An antibody Fv against a bacterial response regulator, step by step

The surface this binder covers is a ridge of mixed character: a large exposed tryptophan sits among greasy residues, a run of arginines lies to one side, and acidic residues are scattered around the rim. It belongs to a bacterial response regulator, the part of a two-component system that is switched by phosphorylation. The binder is an antibody Fv, with heavy chain residues marked H: and light chain residues marked L:, each chain numbered straight through from its first residue. Every verdict on binding here comes from a score computed on predicted structures, not from an experiment, so whether any of these designs really binds is unknown.

Target sequence: MIVEDELLLADHVTEAVHAMGLDPVGPVGTLEAAIALAETQHLDGALLDVRLRRGMRVYPVVEILWRRRIPFCFMTAYSDDQIEGMPAEAVLRKPLALPALHQAVQALLDQ

Starting design: VH: QVQLVESGGGLIQPGGSLRLSCAVSGFTGGYSVMTWVRQAPGKGLEWVSVILLEIMRNYADSVVGRFTISRDNSKNTLYLQMNSLRAEDTAVYYCASMVIDLPTKELFSYWGQGTLVTVSS VL: DIQMTQSPSTLSASVGDRVTITCRASQSIDDYLAWYQQKPGKAPKLLIYDASKLASGVPSRFSGSGSGTEFTLTISSLQPDDFATYYCQQQYSINKLTFGQGTKVDIK

The two are predicted to dock like this:
Amino acid sequence: MIVEDELLLADHVTEAVHAMGLDPVGPVGTLEAAIALAETQHLDGALLDVRLRRGMRVYPVVEILWRRRIPFCFMTAYSDDQIEGMPAEAVLRKPLALPALHQAVQALLDQ
Amino acid sequence: QVQLVESGGGLIQPGGSLRLSCAVSGFTGGYSVMTWVRQAPGKGLEWVSVILLEIMRNYADSVVGRFTISRDNSKNTLYLQMNSLRAEDTAVYYCASMVIDLPTKELFSYWGQGTLVTVSS
Amino acid sequence: DIQMTQSPSTLSASVGDRVTITCRASQSIDDYLAWYQQKPGKAPKLLIYDASKLASGVPSRFSGSGSGTEFTLTISSLQPDDFATYYCQQQYSINKLTFGQGTKVDIK
């Protein structure tokens, strides 16, 4: 599942996931759409933009993914020290370099 | 091995404050839910507070506004700040962790041995 | 809030007996239910997660079943080590991880 509200970045991530031979779910850019996918879709992993429009947070989606045992990784423009309490390996810094994106997606699938 | 050790319990008068600590060792990372659970003498388990990846915090209705959960990753320590303590807060307080092993989707549950808080005049 | 109700509150049984404990949720929690064992003076120990999955290192005489609102913990042949209090916990809403009130198993 891909949660990203910037269309060009969402397309970039979606194309990269597809090029890895995987089926992208989404992308979606709103909290409501992300909740709906997280509740209903078969997911092997999720890539989440931490900061949605107007400071909306993706955290309600994280609760659903946790209880469903679905691994996730955050995408952010901030340094790791701006994402309170997250392990560095669970965070991708924007702009997303293709090798780093591949490594993160592979780590999600290997879980 | 994952180990959780609580400290900071003791005897306190009503209206007083205590800070409980939970020293965490042996975690390998990943997604964890940390909780405080209390047990009044001769009573059942009562969930008190939760922190998910330090990004989501919540509290039982009986303690909201008085208790604050926090974590210091540099010290691998979970805290429960308890203010405006009441007689009904008398309990053994456990810190507990739920960890998902994502490859197997197995749930692991780790508990400390508990620390006693007594609120009495 | 999701309330969890256990029955019975206490039971007495002999070694070798089949013991059944039930837990009811106030709303559907799918299969997001855990069972814990607690012995006097000890912290709780996880027995079952996801309603029916045996936790690592737990004897196979323990089993769990159910989904939705009704759940059962079964001990197929009670052993002396099984004298304890048992708790269910819903894990559907981790925003408030409520427990049942407990079931004390006394050995006759």

In the starting model, the heavy chain covered the greasy part. H:Val33, H:Leu52, H:Met98 and H:Ile100 lay against Trp66, H:Leu53 met Phe72 and Met86, and the side chain of H:Tyr31 hydrogen-bonded to the backbone of Phe72. The light chain took the charged side, with L:Tyr32 and L:Tyr92 on Arg67, L:Asp50 in a salt bridge with Arg69, and L:Ile94 against Glu63 and Trp66. This design was the first current lead.

Step 1 was H:Y31W + H:M98L + L:Y92E. If I had to sum up the trio in a word, it'd be worse, and by a large predicted margin, so the lead stayed. H:Tyr31 had served Phe72, H:Met98 Trp66 and L:Tyr92 Arg67. The variant's placement was too uncertain to read new contacts, but losing the aromatic ring beside Arg67 may have hurt.

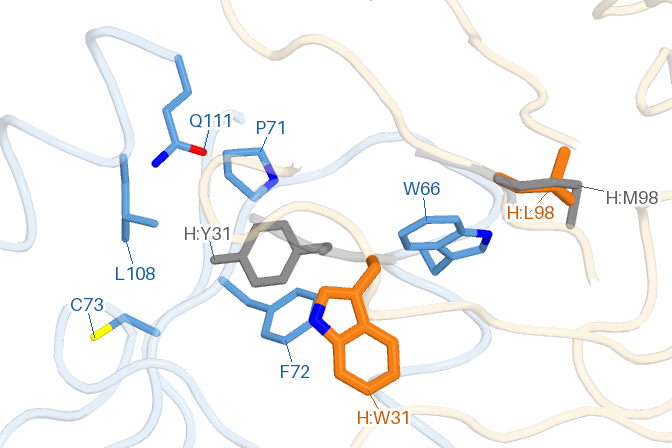
H:Y31W and H:M98L laid onto the earlier design's pose, near Trp66 and Phe72, with the old side chains gray, the new ones orange and the target's blue. Each close-up shows one of several predicted models, with close polar atoms joined by dashes; the description keeps to bonds found in a majority of the models.

Step 2 tried H:E54D + H:K105Y + H:L107Q. In terms of binding the target, this presumably makes the binder far inferior to the current lead, which was kept. H:Glu54 had rested on Gly85, and the side chain of H:Lys105 had hydrogen-bonded to the backbone of Arg69, with H:Leu107 just grazing that arginine. The model gave no reliable new position; a rigid ring may not replace lysine's long, flexible reach.

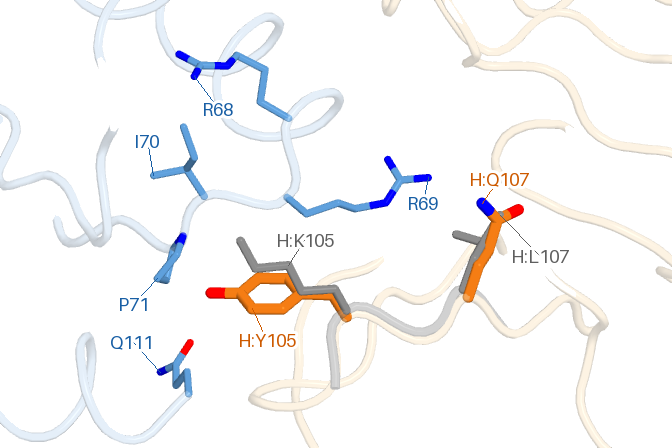
H:K105Y and H:L107Q laid onto the earlier design's pose, near Arg69 and Ile70.

Step 3 was H:Y31Q + H:L102I + L:Y92P. In terms of binding, it is predicted to be a large step backward from the current lead, which was retained. The swaps touched the contacts with Phe72, with Pro71 and Gln111, and with Arg67, in that order. No trustworthy pose emerged, though removing two aromatic rings at once probably cost packing.

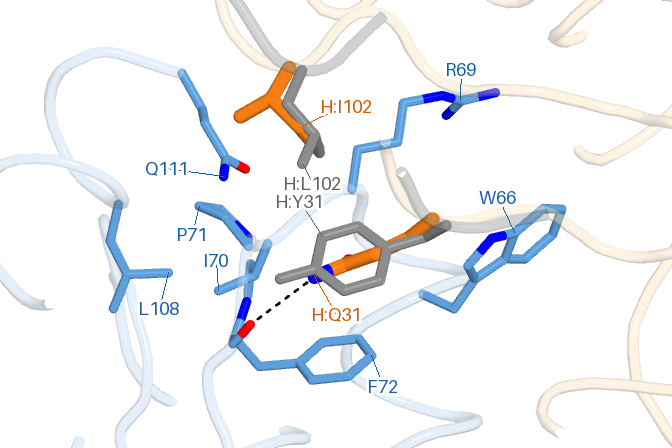
H:Y31Q and H:L102I, near Phe72, Pro71 and Gln111.

Step 4 paired H:L52V + H:I55T. If I had to sum it up in a word, it'd be worse, at least as modelled, and the lead did not change. H:Leu52 had covered Trp66 and H:Ile55 had covered Tyr59. The new arrangement was unclear; valine's smaller side chain probably covers less of the tryptophan.

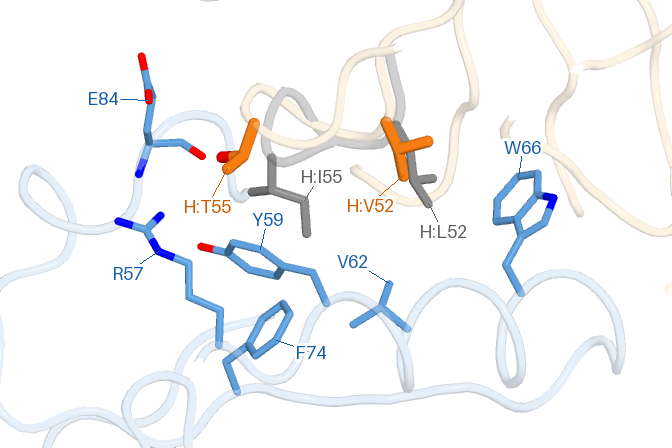
H:L52V and H:I55T laid onto the earlier design's pose, near Trp66 and Tyr59.

Step 5 was H:L53I + L:Y32A + L:S93T. In terms of binding the target, it presumably makes the binder inferior to the current lead, which stood. H:Leu53 had packed on Phe72 and Met86, L:Tyr32 on Arg67, while L:Ser93 had only brushed Glu63. The predicted pose was again too loose to interpret, but alanine takes away the whole ring that lay on Arg67, a likely loss.

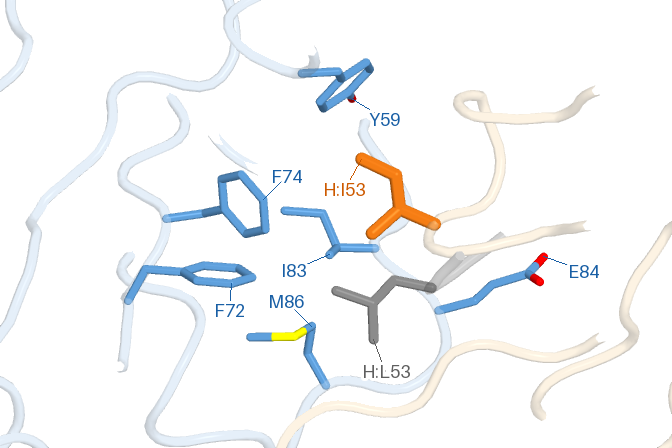
H:L53I, near Phe72 and Met86.

Step 6 was H:L102S + L:I94N. In terms of binding, the pair is predicted to be a long step backward from the current lead, so neither swap was kept. H:Leu102 had sat on Pro71 and Gln111, and L:Ile94 on Glu63 and Trp66. With no dependable pose, the plain inference is that two polar side chains were poor substitutes for greasy ones.

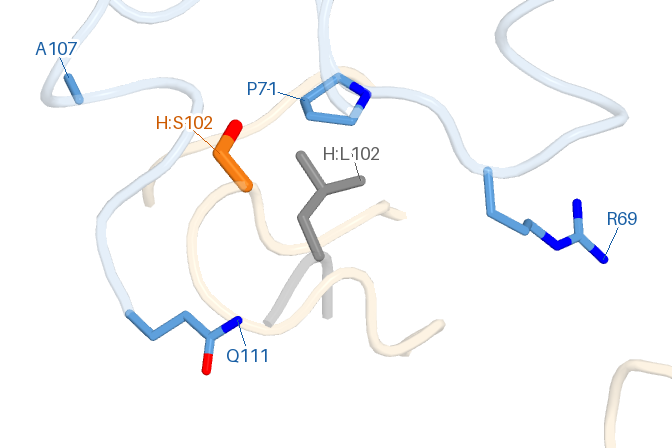
H:L102S, near Pro71 and Gln111.

Step 7 combined H:V33R + L:D50E + L:N95E. If I had to sum it up in a word, it'd be worse, and far worse by prediction; the lead held. H:Val33 had faced Trp66, L:Asp50 had paired with Arg69, and the backbone of L:Asn95 had hydrogen-bonded to Glu63. The pose could not be trusted, but a new glutamate beside Glu63 would be expected to repel it.

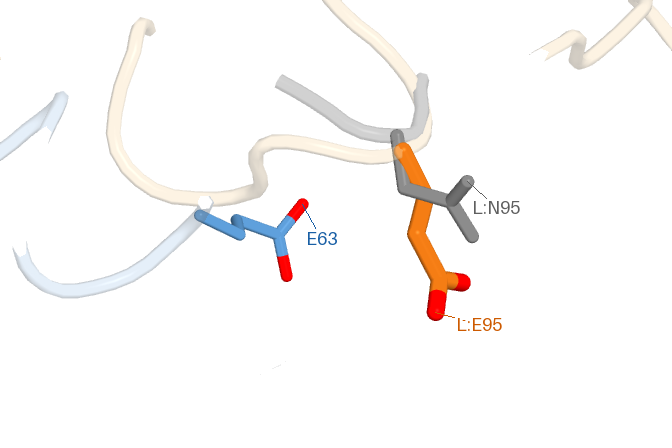
L:N95E laid onto the earlier design's pose, near Glu63.

Step 8 was H:G30I + H:E54N. In terms of binding the target, it presumably makes the binder superior to the current lead, and both swaps were carried forward. H:Gly30 had only skimmed Pro87, whereas H:Ile30 packed on Pro87 and Glu89. H:Asn54 touched Glu84 and Gly85 only lightly, less than the old glutamate had touched Gly85. The added greasy surface at position 30 is the likelier source of the gain, though the two were not tested apart.

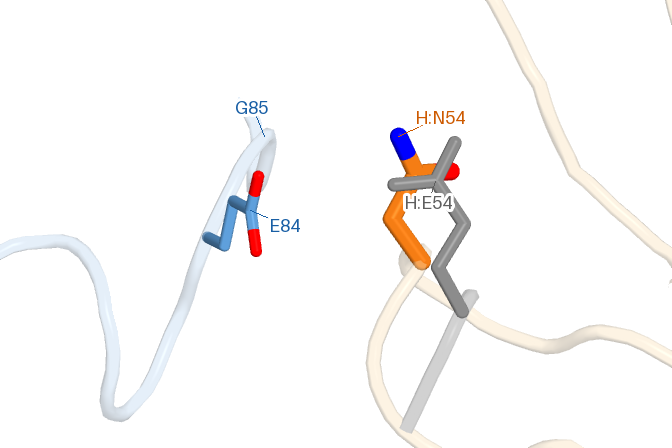
H:E54N, near Glu84 and Gly85.

Step 9 was H:I100P + H:L102F + L:S93R. In terms of binding, it is a predicted improvement over the current lead, and all three swaps joined it. H:Pro100 kept Trp66 but let go of Arg69. H:Phe102 held Arg69, Pro71 and Gln111 and added Ile70. L:Arg93 formed a salt bridge with Glu63, where serine had barely reached; that pairing of opposite charges probably helped, but the credit can't be divided.

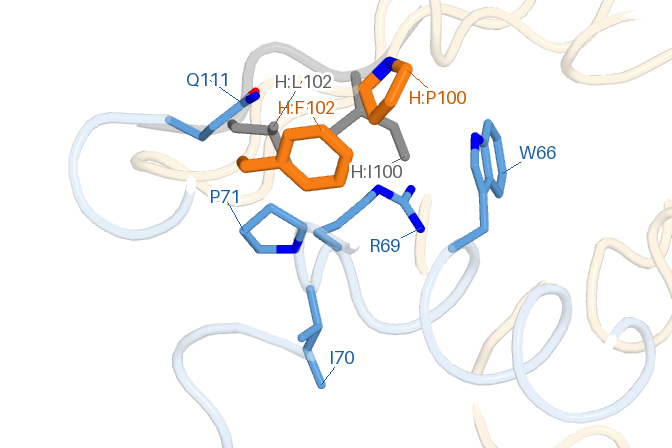
H:I100P and H:L102F, near Trp66, Ile70 and Gln111.

Step 10 was H:L53E + L:Y32S + L:Y92R. If I had to sum it up in a word, it'd be worse, going by the computed score, and the lead was unchanged. H:Leu53 had packed on Phe72, Phe74 and Pro87; H:Glu53 just grazed Met86. L:Ser32 hardly met Arg67, and L:Arg92 gained a salt bridge with Glu39 while sitting close to the like charge of Arg67. A charged side chain in H:Leu53's greasy surroundings was probably costly.

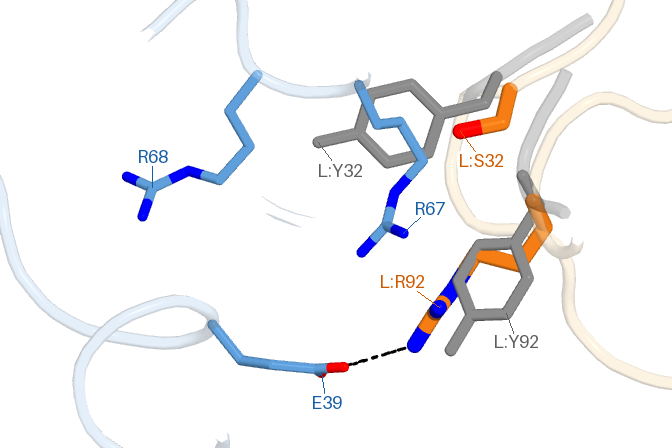
L:Y32S and L:Y92R, near Glu39 and Arg67.

Step 11 was H:G29S + H:V33L + H:M56I. In terms of binding the target, it presumably makes the binder on par with the current lead, which stayed as it was. Position 29 had no steady contact before or after, and H:Leu33 stayed on Trp66 as valine had. H:Ile56 kept Val62 but lost Tyr59. These are mostly like-for-like greasy swaps, which fits a flat result.

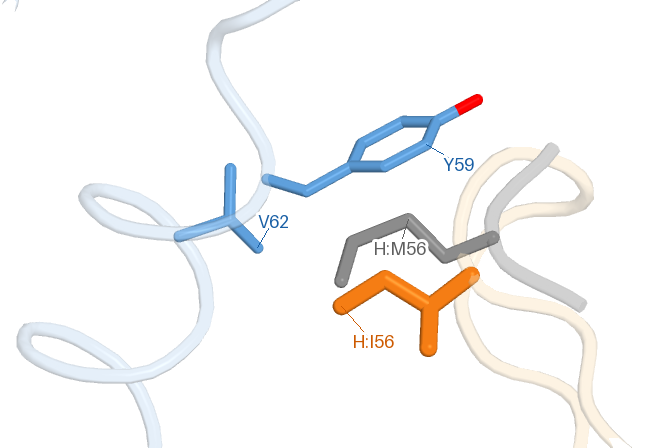
H:M56I, near Tyr59 and Val62.

Step 12 was H:L53G + L:Y49S + L:I94L. In terms of binding, it is predicted to be a step backward from the current lead, which was kept. L:Leu94 held the same contacts with Glu63 and Trp66 as isoleucine, and L:Tyr49 had only grazed Arg69. H:Gly53, however, lost Phe72, Phe74 and Pro87, probably because it has no side chain to fill that space.

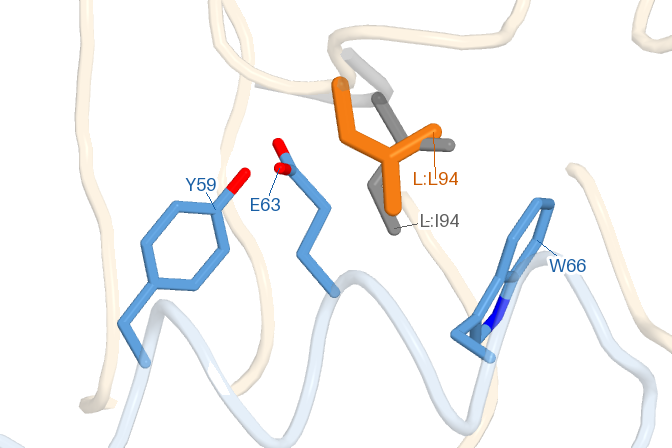
L:I94L, near Glu63 and Trp66.

Step 13 was H:I55V + L:Q91M + L:N95F. If I had to sum it up in a word, it'd be better, as far as the prediction goes, and the trio entered the lead. H:Val55 traded Tyr59 and Phe74 for Ile83 and Gly85 while keeping Met86. L:Met91 now packed on Trp66, where glutamine had only brushed Arg67. L:Phe95 kept the backbone hydrogen bond to Glu63 and added packing on Tyr59 and Val62, a greasy gain that may account for part of the result.

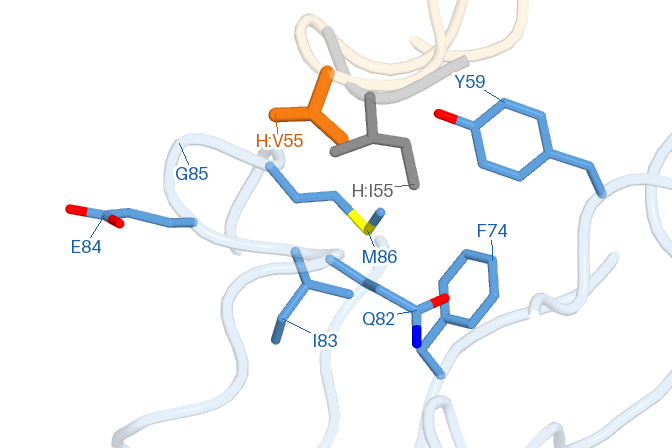
H:I55V, near Ile83, Gly85 and Met86.

Step 14 was H:I30V + H:N54L + H:L107A. In terms of binding the target, it presumably makes the binder far inferior to the current lead, which remained. H:Val30 kept Pro87 but lost Glu89 and Ala90. H:Leu54 gave up the side-chain hydrogen bond to the backbone of Gly85 that asparagine had made in the lead, and H:Ala107 lost Trp66 and Arg69. Smaller side chains at 30 and 107 probably left contact surface uncovered.

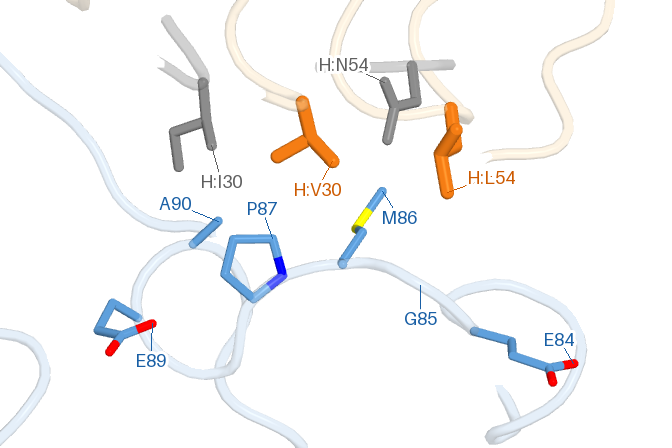
H:I30V and H:N54L, near Gly85, Pro87 and Ala90.

Step 15 was H:Y31H + H:V55Y + L:Y32W. In terms of binding, it is predicted to be a large step backward from the current lead, and none of it was adopted. H:His31 kept both hydrogen bonds, to Trp66 and Phe72, and L:Trp32 still packed on Arg67. H:Tyr55 gained a hydrogen bond to the backbone of Glu84 but lost Ile83 and Gly85, while H:Leu52 came off Trp66 and H:Leu53 off Phe72. Tyrosine's bulk at 55 may have disturbed those neighbors, but the contacts do not fully explain so large a drop.

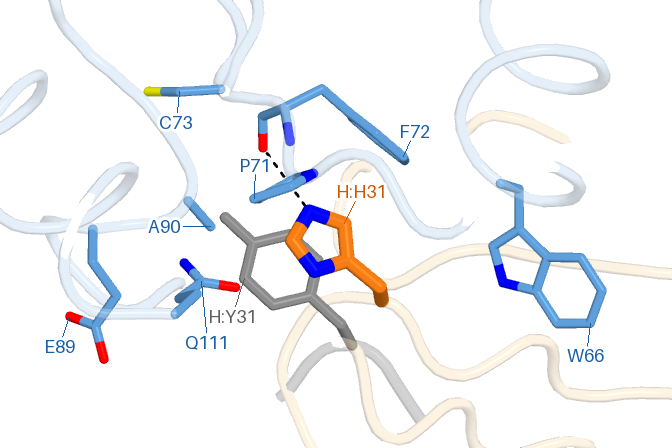
H:Y31H, near Trp66, Pro71 and Phe72.

The best design overall was therefore the lead from step 13, which is predicted to be far better than the start. It carries H:G30I + H:E54N + H:I55V + H:I100P + H:L102F + L:Q91M + L:S93R + L:N95F.

Final design: VH: QVQLVESGGGLIQPGGSLRLSCAVSGFTGIYSVMTWVRQAPGKGLEWVSVILLNVMRNYADSVVGRFTISRDNSKNTLYLQMNSLRAEDTAVYYCASMVPDFPTKELFSYWGQGTLVTVSS VL: DIQMTQSPSTLSASVGDRVTITCRASQSIDDYLAWYQQKPGKAPKLLIYDASKLASGVPSRFSGSGSGTEFTLTISSLQPDDFATYYCQQMYRIFKLTFGQGTKVDIK

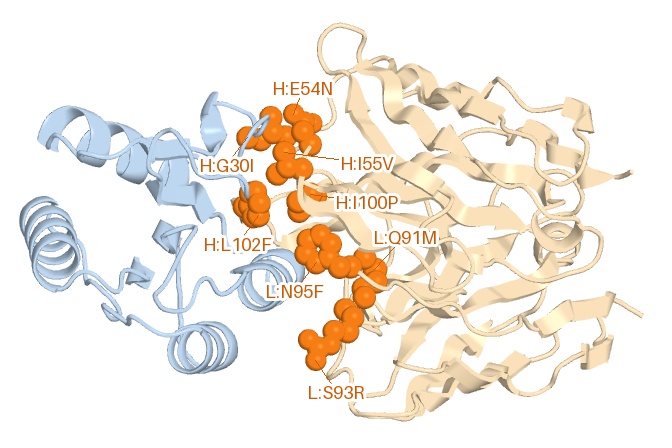
The whole final complex, with the target pale blue, the binder pale orange and the side chains that differ from the start shown as orange spheres.

What the predictions favor is a greasy heavy-chain center with a light chain matched to charge. Around Trp66, they favor uncharged, greasy side chains at H:33, H:52, H:98 and H:107; valine and leucine looked interchangeable at H:33. Leucine suits H:53, by Phe72 and Met86, since isoleucine, glutamate and glycine all came with losses. H:30 seems to want isoleucine against Pro87, H:55 a compact greasy residue rather than threonine or tyrosine, and H:102 a phenylalanine by Pro71 and Gln111. Tyrosine is the safest choice at H:31, L:32 and L:92, where every replacement sat in a losing set. On the light chain, arginine at L:93 answers Glu63, aspartate at L:50 answers Arg69, and phenylalanine at L:95 reaches Tyr59 and Val62. The things to avoid are acid beside Glu63 and polar or shortened side chains where greasy ones pack. Because every step changed several residues together, these remain leanings for single positions, not proofs.